The target was a galectin from a rhabditomorph nematode, possibly one domain of a larger protein. Galectins are a family of β-galactoside-binding proteins.

Target sequence: MREGAIKQHYKVNDEFDLRIRCFDDQFHIYVEHRLVAKFAHYVPMNNISHVYVNGDVMLYGVSWEGKFYSVPYAADIPGNFYSGRRLFVSGLVPKGAKQFTIDFYANAELACRIKAVFPTKKVLRTSRLNDRWGPEERLGVDQEFPFKRKQTFDLLIYCSENKFEMLVNDCPFASFDHRIPANQINKLSIEGDISLLGVHLK

The binder was a nanobody of 116 residues, numbered sequentially along its chain rather than by an antibody scheme.

Starting sequence: EVQLVESGGGLVQAGGSLRLFCAASGFTVSDYLVAWLRQAPGKRREWVALILSDGNTQYADSVKDRFTISRDNAKNTVSLQMNSLKPEDTAIYFCARTDSKVGLLWGQGTQVTVSS

Structure prediction before any mutation:
């Protein structure tokens, strides 16, 4: 076996995100959100018990995402989405993706829908209150679409007193003014063309 | 009317320092995520540093430990202290705020040129 030699251009003291996704037949390895390698299993996955990292690197964090997330995904938000809380969503955008949504509900009310539309490269944000759709907010013409097909992403949604602040891969891209009190938001739903890798509420 | 006006750019030798300022009007800086982004010639605009409404800060890897973002609520300004400047830091630096309607609102930018 050739020892995992993957040509990359990193400098000393560079930081990077490494993500290894385990499938039944192989690993998929992502560096900085891009697939860089696939690696077949030499042993059954249930025999793998340890992760070993060695070499001239400094670990700033290691996280283990052993949970499989089905899409459509729905979950309660324990304690509701009050000011100061943060939602982290990690996903993989598949090849050929058309759209996905992230919805926040206060019971039956759609407090906020974030909809990524790939053919038009738009991120639409709106609500539906009392069975009426609110204004649909869009990105400005000079702003890049923050998602890319065949790449992972890390979405942060920070709840402040007056708005959600939204970041993709640590890069801010939009806000959404609260249209109902955020402390009433008690449910999260994720649907569409997304492979869901992690959902964490803090 | 919402405005973001950058200042403090200029020419500096490698290893030097500059402080950029972002003067905000029409909104309170502490109510928003405010960020510094930069665009080098022929390159995409990239984020540099940000400060959340709760005061939490984040930095791009390329500037971590060299740049410091801070906020002065009394003056309604956000600043970027840039130390140990490199030729690779040469760019137009933009101050931006998140916005519900258009995503991000930008200032006009200020040029930073780092000579070797």
């Amino acid at each position: 076996m050739r020892e995992g030699a993957i040509k990359q251009h990193y400098k000393v003291n560079d930081e990077f995100d490494l993500r290894i996704r385990c499938f039944d037949d192989q690993f998929h390895i992502y560096v900085e959100h891009r697939l860089v390698a696939k690696f077949a299993h030499y042993v059954p996955m249930n025999n793998i018990s340890h992760v070993y990292v060695n070499g001239d690197v400094m670990l700033y964090g290691v996280s283990w995402e052993g949970k499989f997330y089905s899409v459509p995904y729905a979950a309660d938000i324990p304690g509701n989405f009050y000011s100061g809380r943060r939602l982290f969503v990690s996903g993989l955008v598949p090849k050929g993706a058309k759209q996905f949504t992230i919805d926040f509900y206060a019971n039956a009310e759609l407090a906020c829908r974030i909809k990524a539309v790939f053919p038009t490269k738009k991120v639409l944000r709106t609500s539906r209150l009392n069975d009426r759709w609110g204004p649909e907010e869009r990105l400005g013409v000079d702003q890049e679409f923050p998602f890319k097909r065949k790449q992972t992403f890390d979405l942060l949604i920070y709840c402040s007193e007056n708005k959600f602040e939204m970041l993709v891969n640590d890069c801010p891209f939009a806000s959404f003014d609260h249209r109902i009190p955020a402390n009433q938001i008690n449910k999260l739903s994720i649907e569409g063309d997304i492979s869901l890798l992690g959902v964490h509420l803090k | 009317e919402v405005q973001l006006v950058e200042s403090g750019g200029g020419l500096v030798q490698a290893g030097g320092s500059l402080r950029l300022f972002c003067a905000a009007s029409g909104f309170t800086v502490s109510d928003y995520l405010v960020a510094w982004l930069r665009q080098a010639p022929g390159k995409r605009r990239e984020w540099v540093a940000l400060i959340l409404s709760d005061g939490n800060t984040q930095y791009a890897d390329s500037v971590k430990d060299r740049f410091t973002i801070s906020r002065d609520n009394a003056k309604n300004t956000v600043s970027l202290q840039m130390n140990s400047l490199k030729p690779e830091d040469t760019a137009i630096y933009f101050c931006a705020r998140t916005d519900s309607k258009v995503g991000l609102l930008w200032g006009q930018g200020t040029q930073v040129t780092v000579s070797s």

The site lay mostly on target strands, including Tyr158, Glu165, Leu167 and the stretch from Cys171 to Asp177, with Arg86 and several loops alongside. All structures and binding effects described here were computed, not measured in a laboratory. Each candidate was built from and compared with the reference, the best design up to that point.

## Candidate 1: L33Q/G103A

L33Q/G103A gave a large predicted loss. In CDR1, Leu33 had packed against the target's Glu165, Leu167 and Pro172, while CDR3's Gly103 lay loosely beside several target residues. No reliable binding mode emerged. Either a polar group on a hydrophobic patch or an added methyl in tight quarters could have been responsible.

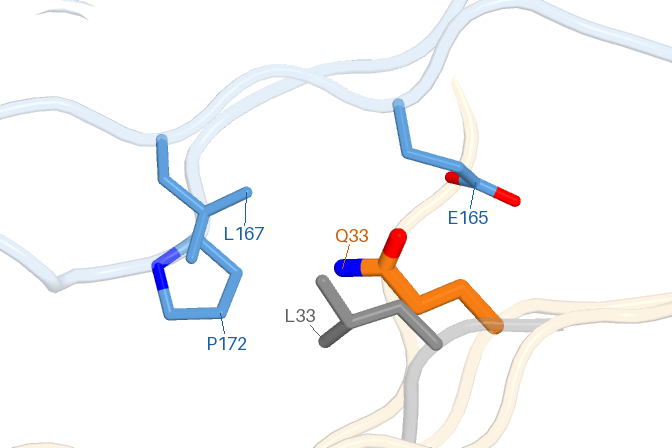
L33Q near Glu165, Leu167 and Pro172, with the old side chain gray, the new one orange and target residues blue, as in every close-up. Throughout, dashed lines are the polar contacts of just the one model drawn; some don't hold up in repeat predictions, and the text doesn't count them.

## Candidate 2: S53K/D54S

With S53K/D54S in CDR2, predicted affinity decreased sharply. Ser53 had hydrogen-bonded to the target's Tyr158, and Asp54 had rested on that ring while forming a salt bridge with target Arg86. The replacements only grazed the surface, so the loop probably lost its anchoring.

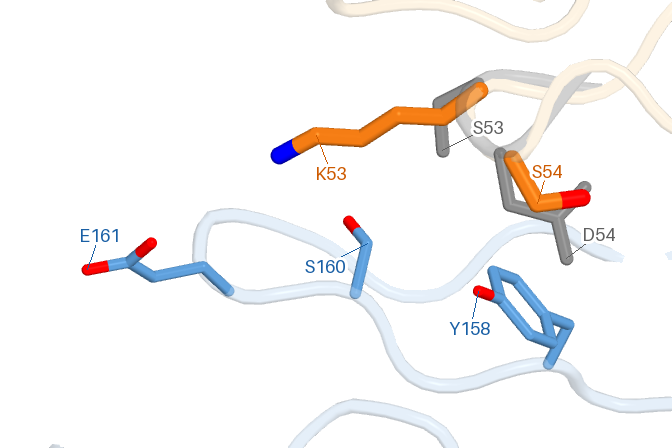
S53K/D54S near the target's Tyr158, Ser160 and Glu161.

## Candidate 3: L33I

L33I produced a predicted loss. Isoleucine kept the backbone hydrogen bond to the target's Glu165 and the packing on Glu165 and Pro172, but no longer reached Leu167. Since isoleucine branches closer to the backbone than leucine, shape seemed to matter as well as hydrophobicity.

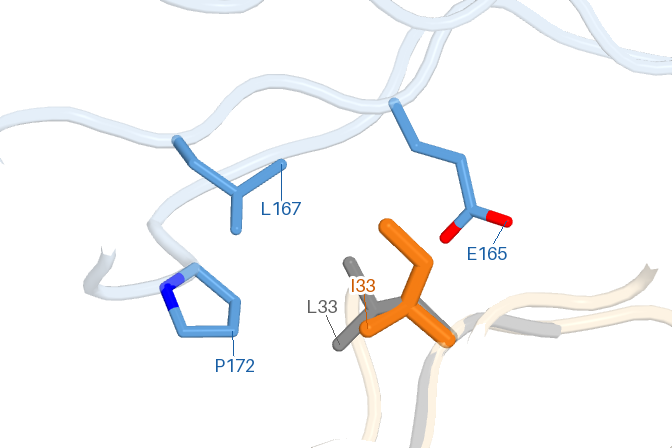
L33I beside the target's Glu165, Leu167 and Pro172.

## Candidate 4: Y32R

Predicted affinity decreased with Y32R in CDR1. Tyr32 had packed against the target's Lys163. Arginine did too, and added a hydrogen bond to Ser175 and a salt bridge to Asp177, but it brought positive charge close to the lysine. Repulsion, or losing the ring, may have outweighed the new bonds.

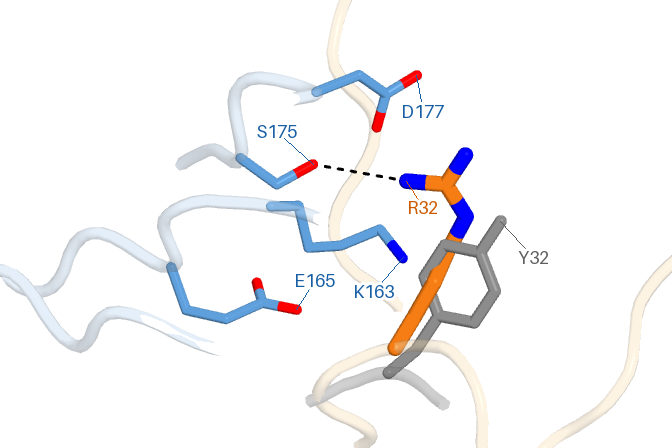
Y32R with the target's Lys163, Ser175 and Asp177.

## Candidate 5: N56E/D99S

N56E/D99S yielded a predicted gain. In CDR2, Asn56 had hardly reached the target's Arg86, whereas the longer, negative glutamate formed a salt bridge with it. In CDR3, Ser99 kept aspartate's backbone hydrogen bond to target Ser175, against which binder Thr98 now packed. The bridge was a plausible contributor, but neither substitution was tested alone. Both entered the reference.

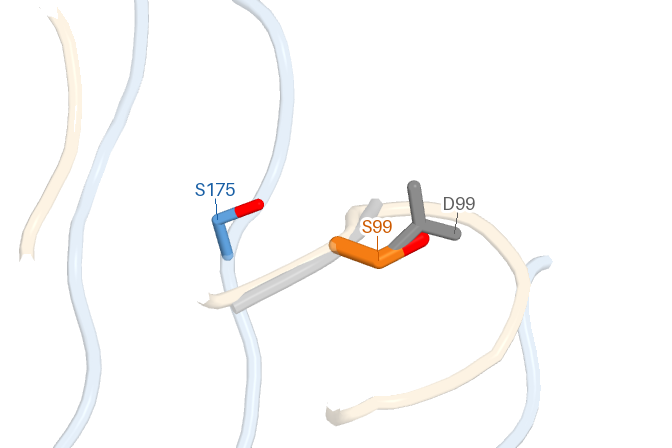
D99S beside the target's Ser175.

## Candidate 6: D54A/S99T

A large predicted loss followed D54A/S99T. Alanine could not replace Asp54's salt bridge to target Arg86, and threonine added a branch where the binder's backbone paired with target Ser175. The complex could not be modelled with confidence, leaving each substitution's share unclear.

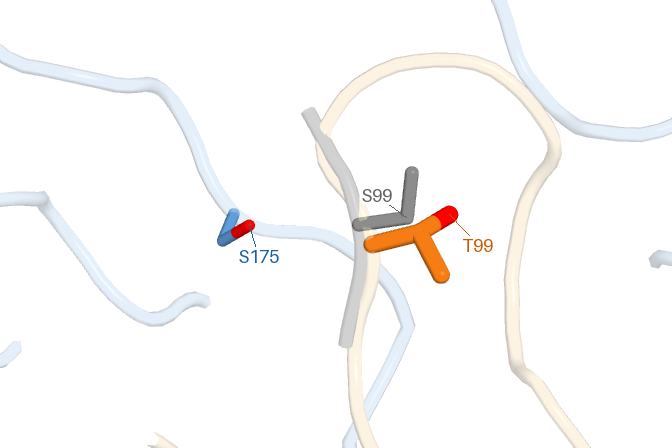
S99T beside the target's Ser175.

## Candidate 7: L33F/L50Y

L33F/L50Y decreased predicted affinity steeply. Both leucines had packed on the target's Pro172. Phe33 left it and reached Tyr158, while Tyr50 in CDR2 kept it, added Leu167 and hydrogen-bonded to Asp170. Meanwhile, binder Ser53 and Asp54 lost their contacts with Tyr158, suggesting that the added bulk displaced CDR2.

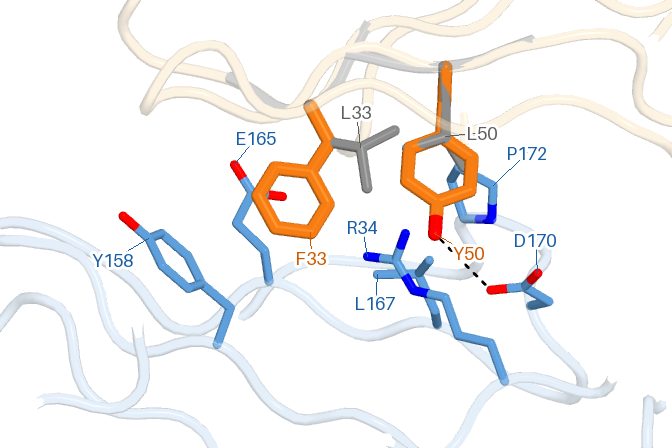
L33F/L50Y among the target's Tyr158, Glu165, Leu167, Asp170 and Pro172.

## Candidate 8: L52D

L52D alone caused a large predicted loss. CDR2's Leu52 had packed against the target's Tyr158, and with aspartate there the model found no convincing placement. A short, charged side chain probably gave up hydrophobic packing and was costly to shield from water.

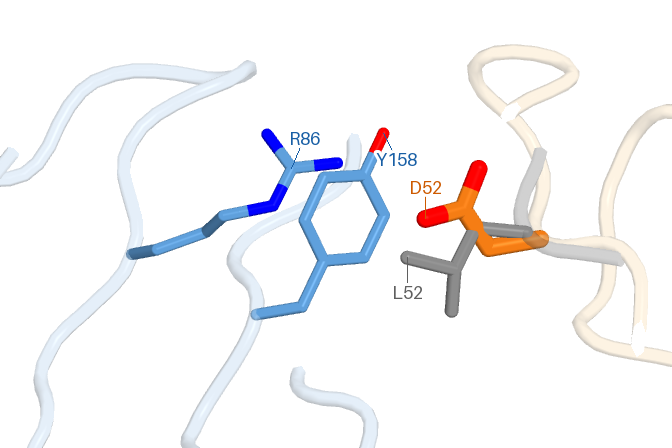
L52D near the target's Arg86 and Tyr158.

## Candidate 9: D54R/S99K

Predicted affinity fell sharply with D54R/S99K. The first substitution reversed the charge that had paired with target Arg86, and the second put a long, positive side chain at the backbone contact with Ser175. The resulting pose was unreliable. Repulsion from Arg86 was plausible, though the lysine may also have contributed.

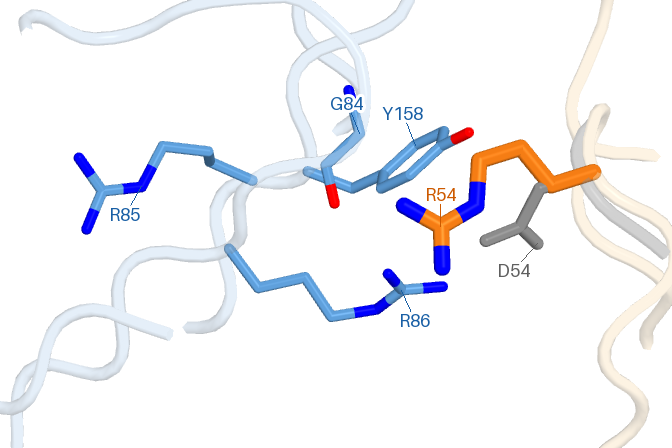
D54R near the target's Arg85, Arg86 and Tyr158.

## Candidate 10: L52F

Predicted affinity increased with L52F. Leucine had packed only on the target's Tyr158, whereas phenylalanine also covered Leu156 and Leu167. Two salt bridges dropped out of this model, from binder Glu56 to target Arg86 and from binder Lys64 to target Glu15, as did a hydrogen bond from binder Ser100. Broader hydrophobic packing apparently more than compensated, and Phe52 was carried forward.

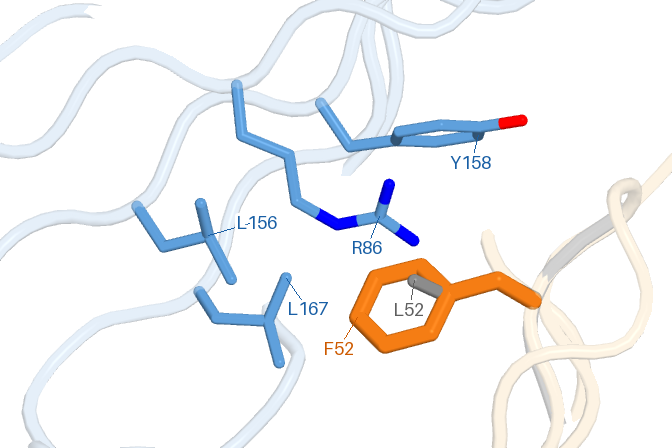
L52F with the target's Leu156, Tyr158 and Leu167.

## Candidate 11: Y59F

Y59F left predicted affinity essentially unchanged. Neither side chain at this CDR2 position touched the target consistently, so the hydroxyl seemed dispensable. The reference kept Tyr59.

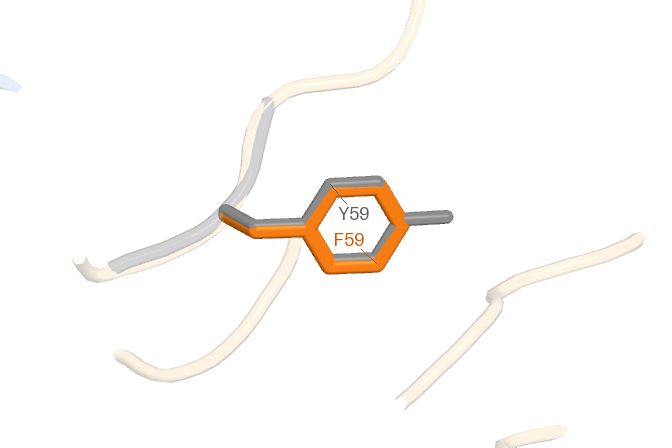
Y59F, with no target residue close enough to draw.

## Candidate 12: Y59V

Y59V was likewise neutral in the predictions. Valine made no lasting target contact either. The salt bridges of binder Glu56 and Lys64 reappeared without benefit, which suggested that they counted for little in this setting. Tyr59 again stayed.

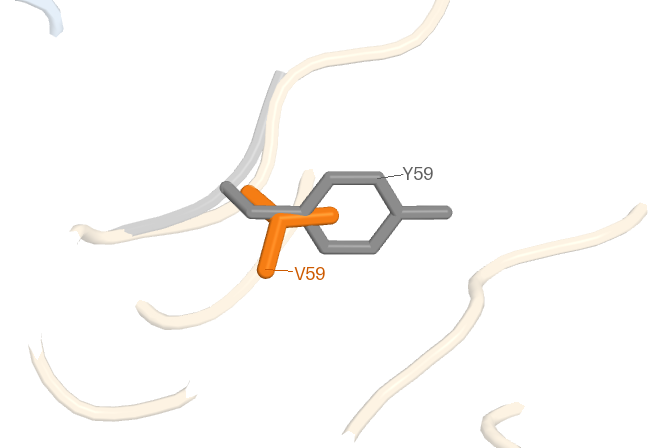
Y59V, with no target residue near enough to show.

## Candidate 13: A35M/L50T

A35M/L50T brought a predicted gain. In CDR1, Ala35 had scarcely reached the target's Pro172, and the longer methionine packed against it. The smaller Thr50 largely withdrew from that proline, binder Leu104 lost contact with it, and binder Ser100 regained a hydrogen bond to target Asp177's backbone. Methionine may have used room freed by threonine, but their effects were not separated. The pair joined the reference.

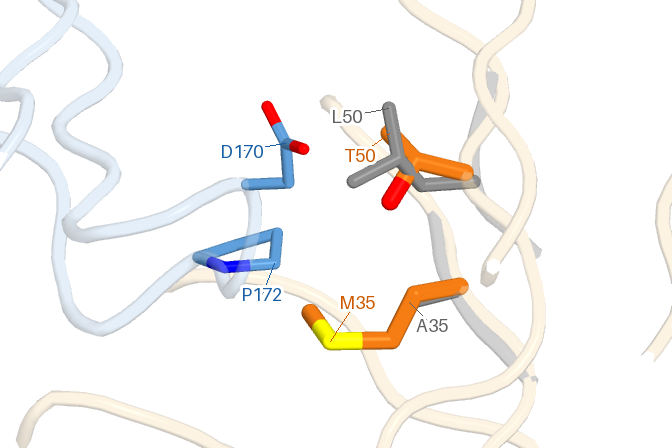
A35M/L50T beside the target's Asp170 and Pro172.

## Candidate 14: L33Y/T98N

The result of L33Y/T98N was a large predicted loss. Both original residues had packed on and hydrogen-bonded to the target's Glu165, Leu33 bonding through its backbone. No dependable pose remained. Tyrosine may have fitted poorly in leucine's place, or asparagine may have failed to reproduce threonine's contacts.

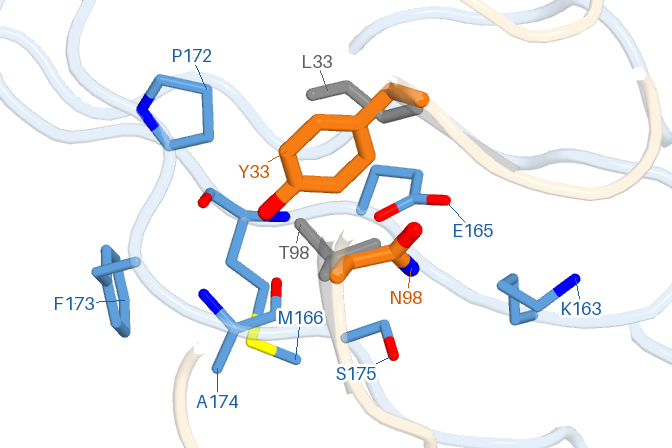
L33Y/T98N near the target's Glu165, Pro172, Ala174 and Ser175.

## Candidate 15: S100L/K101N

S100L/K101N in CDR3 lowered predicted affinity greatly. Ser100 had bonded through its backbone to the target's Arg125 and Ser175, packed on Phe176 and hydrogen-bonded to Asp177's backbone. Lys101 had only brushed the target. The bulkier leucine, lacking a hydroxyl, was thus the likelier cause, although an uncertain pose left this unconfirmed.

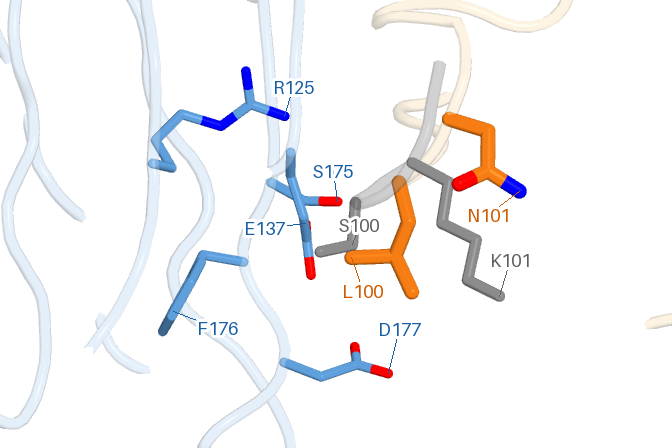
S100L/K101N near the target's Arg125, Glu137, Ser175, Phe176 and Asp177.

## Candidate 16: K101H/L104H

K101H/L104H led to a large predicted loss. His101 packed on the target's Glu137, and His104 kept leucine's packing on Gln143 and Phe173 while hydrogen-bonding to Asp142 and Gln143. However, binder Thr98 lost packing on Glu165 and Ser175, and Ser99 no longer paired backbone to backbone with Ser175. The new contacts may have come at the cost of shifting CDR3.

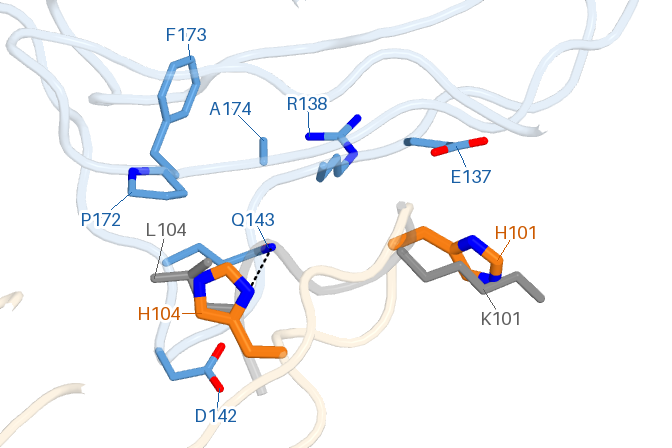
K101H/L104H with the target's Glu137, Asp142, Gln143 and Phe173.

## The final design

Candidate 13 was the best overall, carrying A35M/L50T/L52F/N56E/D99S. It showed a large predicted gain over the start, and its interface was modelled with confidence, including the salt bridge from binder Glu56 to target Arg86.

Final sequence: EVQLVESGGGLVQAGGSLRLFCAASGFTVSDYLVMWLRQAPGKRREWVATIFSDGETQYADSVKDRFTISRDNAKNTVSLQMNSLKPEDTAIYFCARTSSKVGLLWGQGTQVTVSS

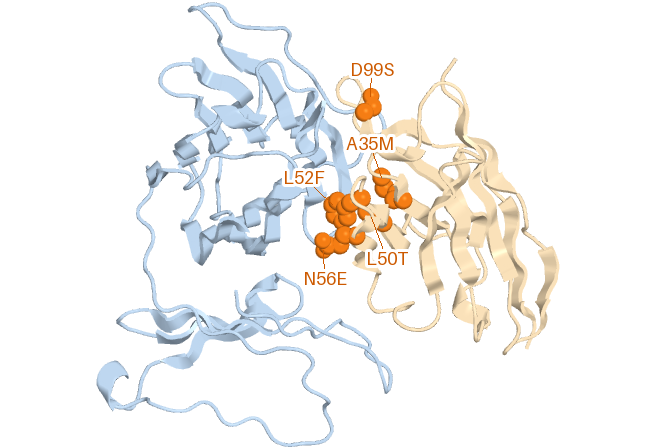
The final complex, with the target pale blue, the binder pale orange and the substituted side chains as orange spheres.

## What the target wanted

The predictions favored well-fitted hydrophobic cover of the target's Leu156, Tyr158, Leu167 and Pro172. On the binder, that meant phenylalanine at 52, leucine at 33, and methionine at 35 paired with threonine at 50. Around this patch, the best design kept Ser53 bonded to Tyr158, acidic side chains at 54 and 56 facing Arg86, and Tyr32 against Lys163. In CDR3, the predictions favored the small, polar Thr98, Ser99 and Ser100 along the target strand around Ser175, with Leu104 on Phe173. Position 59 tolerated both replacements tried.

The predictions disfavored aspartate at 52, arginine at 32 and isoleucine at 33. Every candidate that removed Asp54, put a ring at 33 or enlarged Ser99 or Ser100 also showed a large predicted loss, though always alongside a second substitution. New polar contacts did not ensure a predicted gain, particularly when established ones were displaced.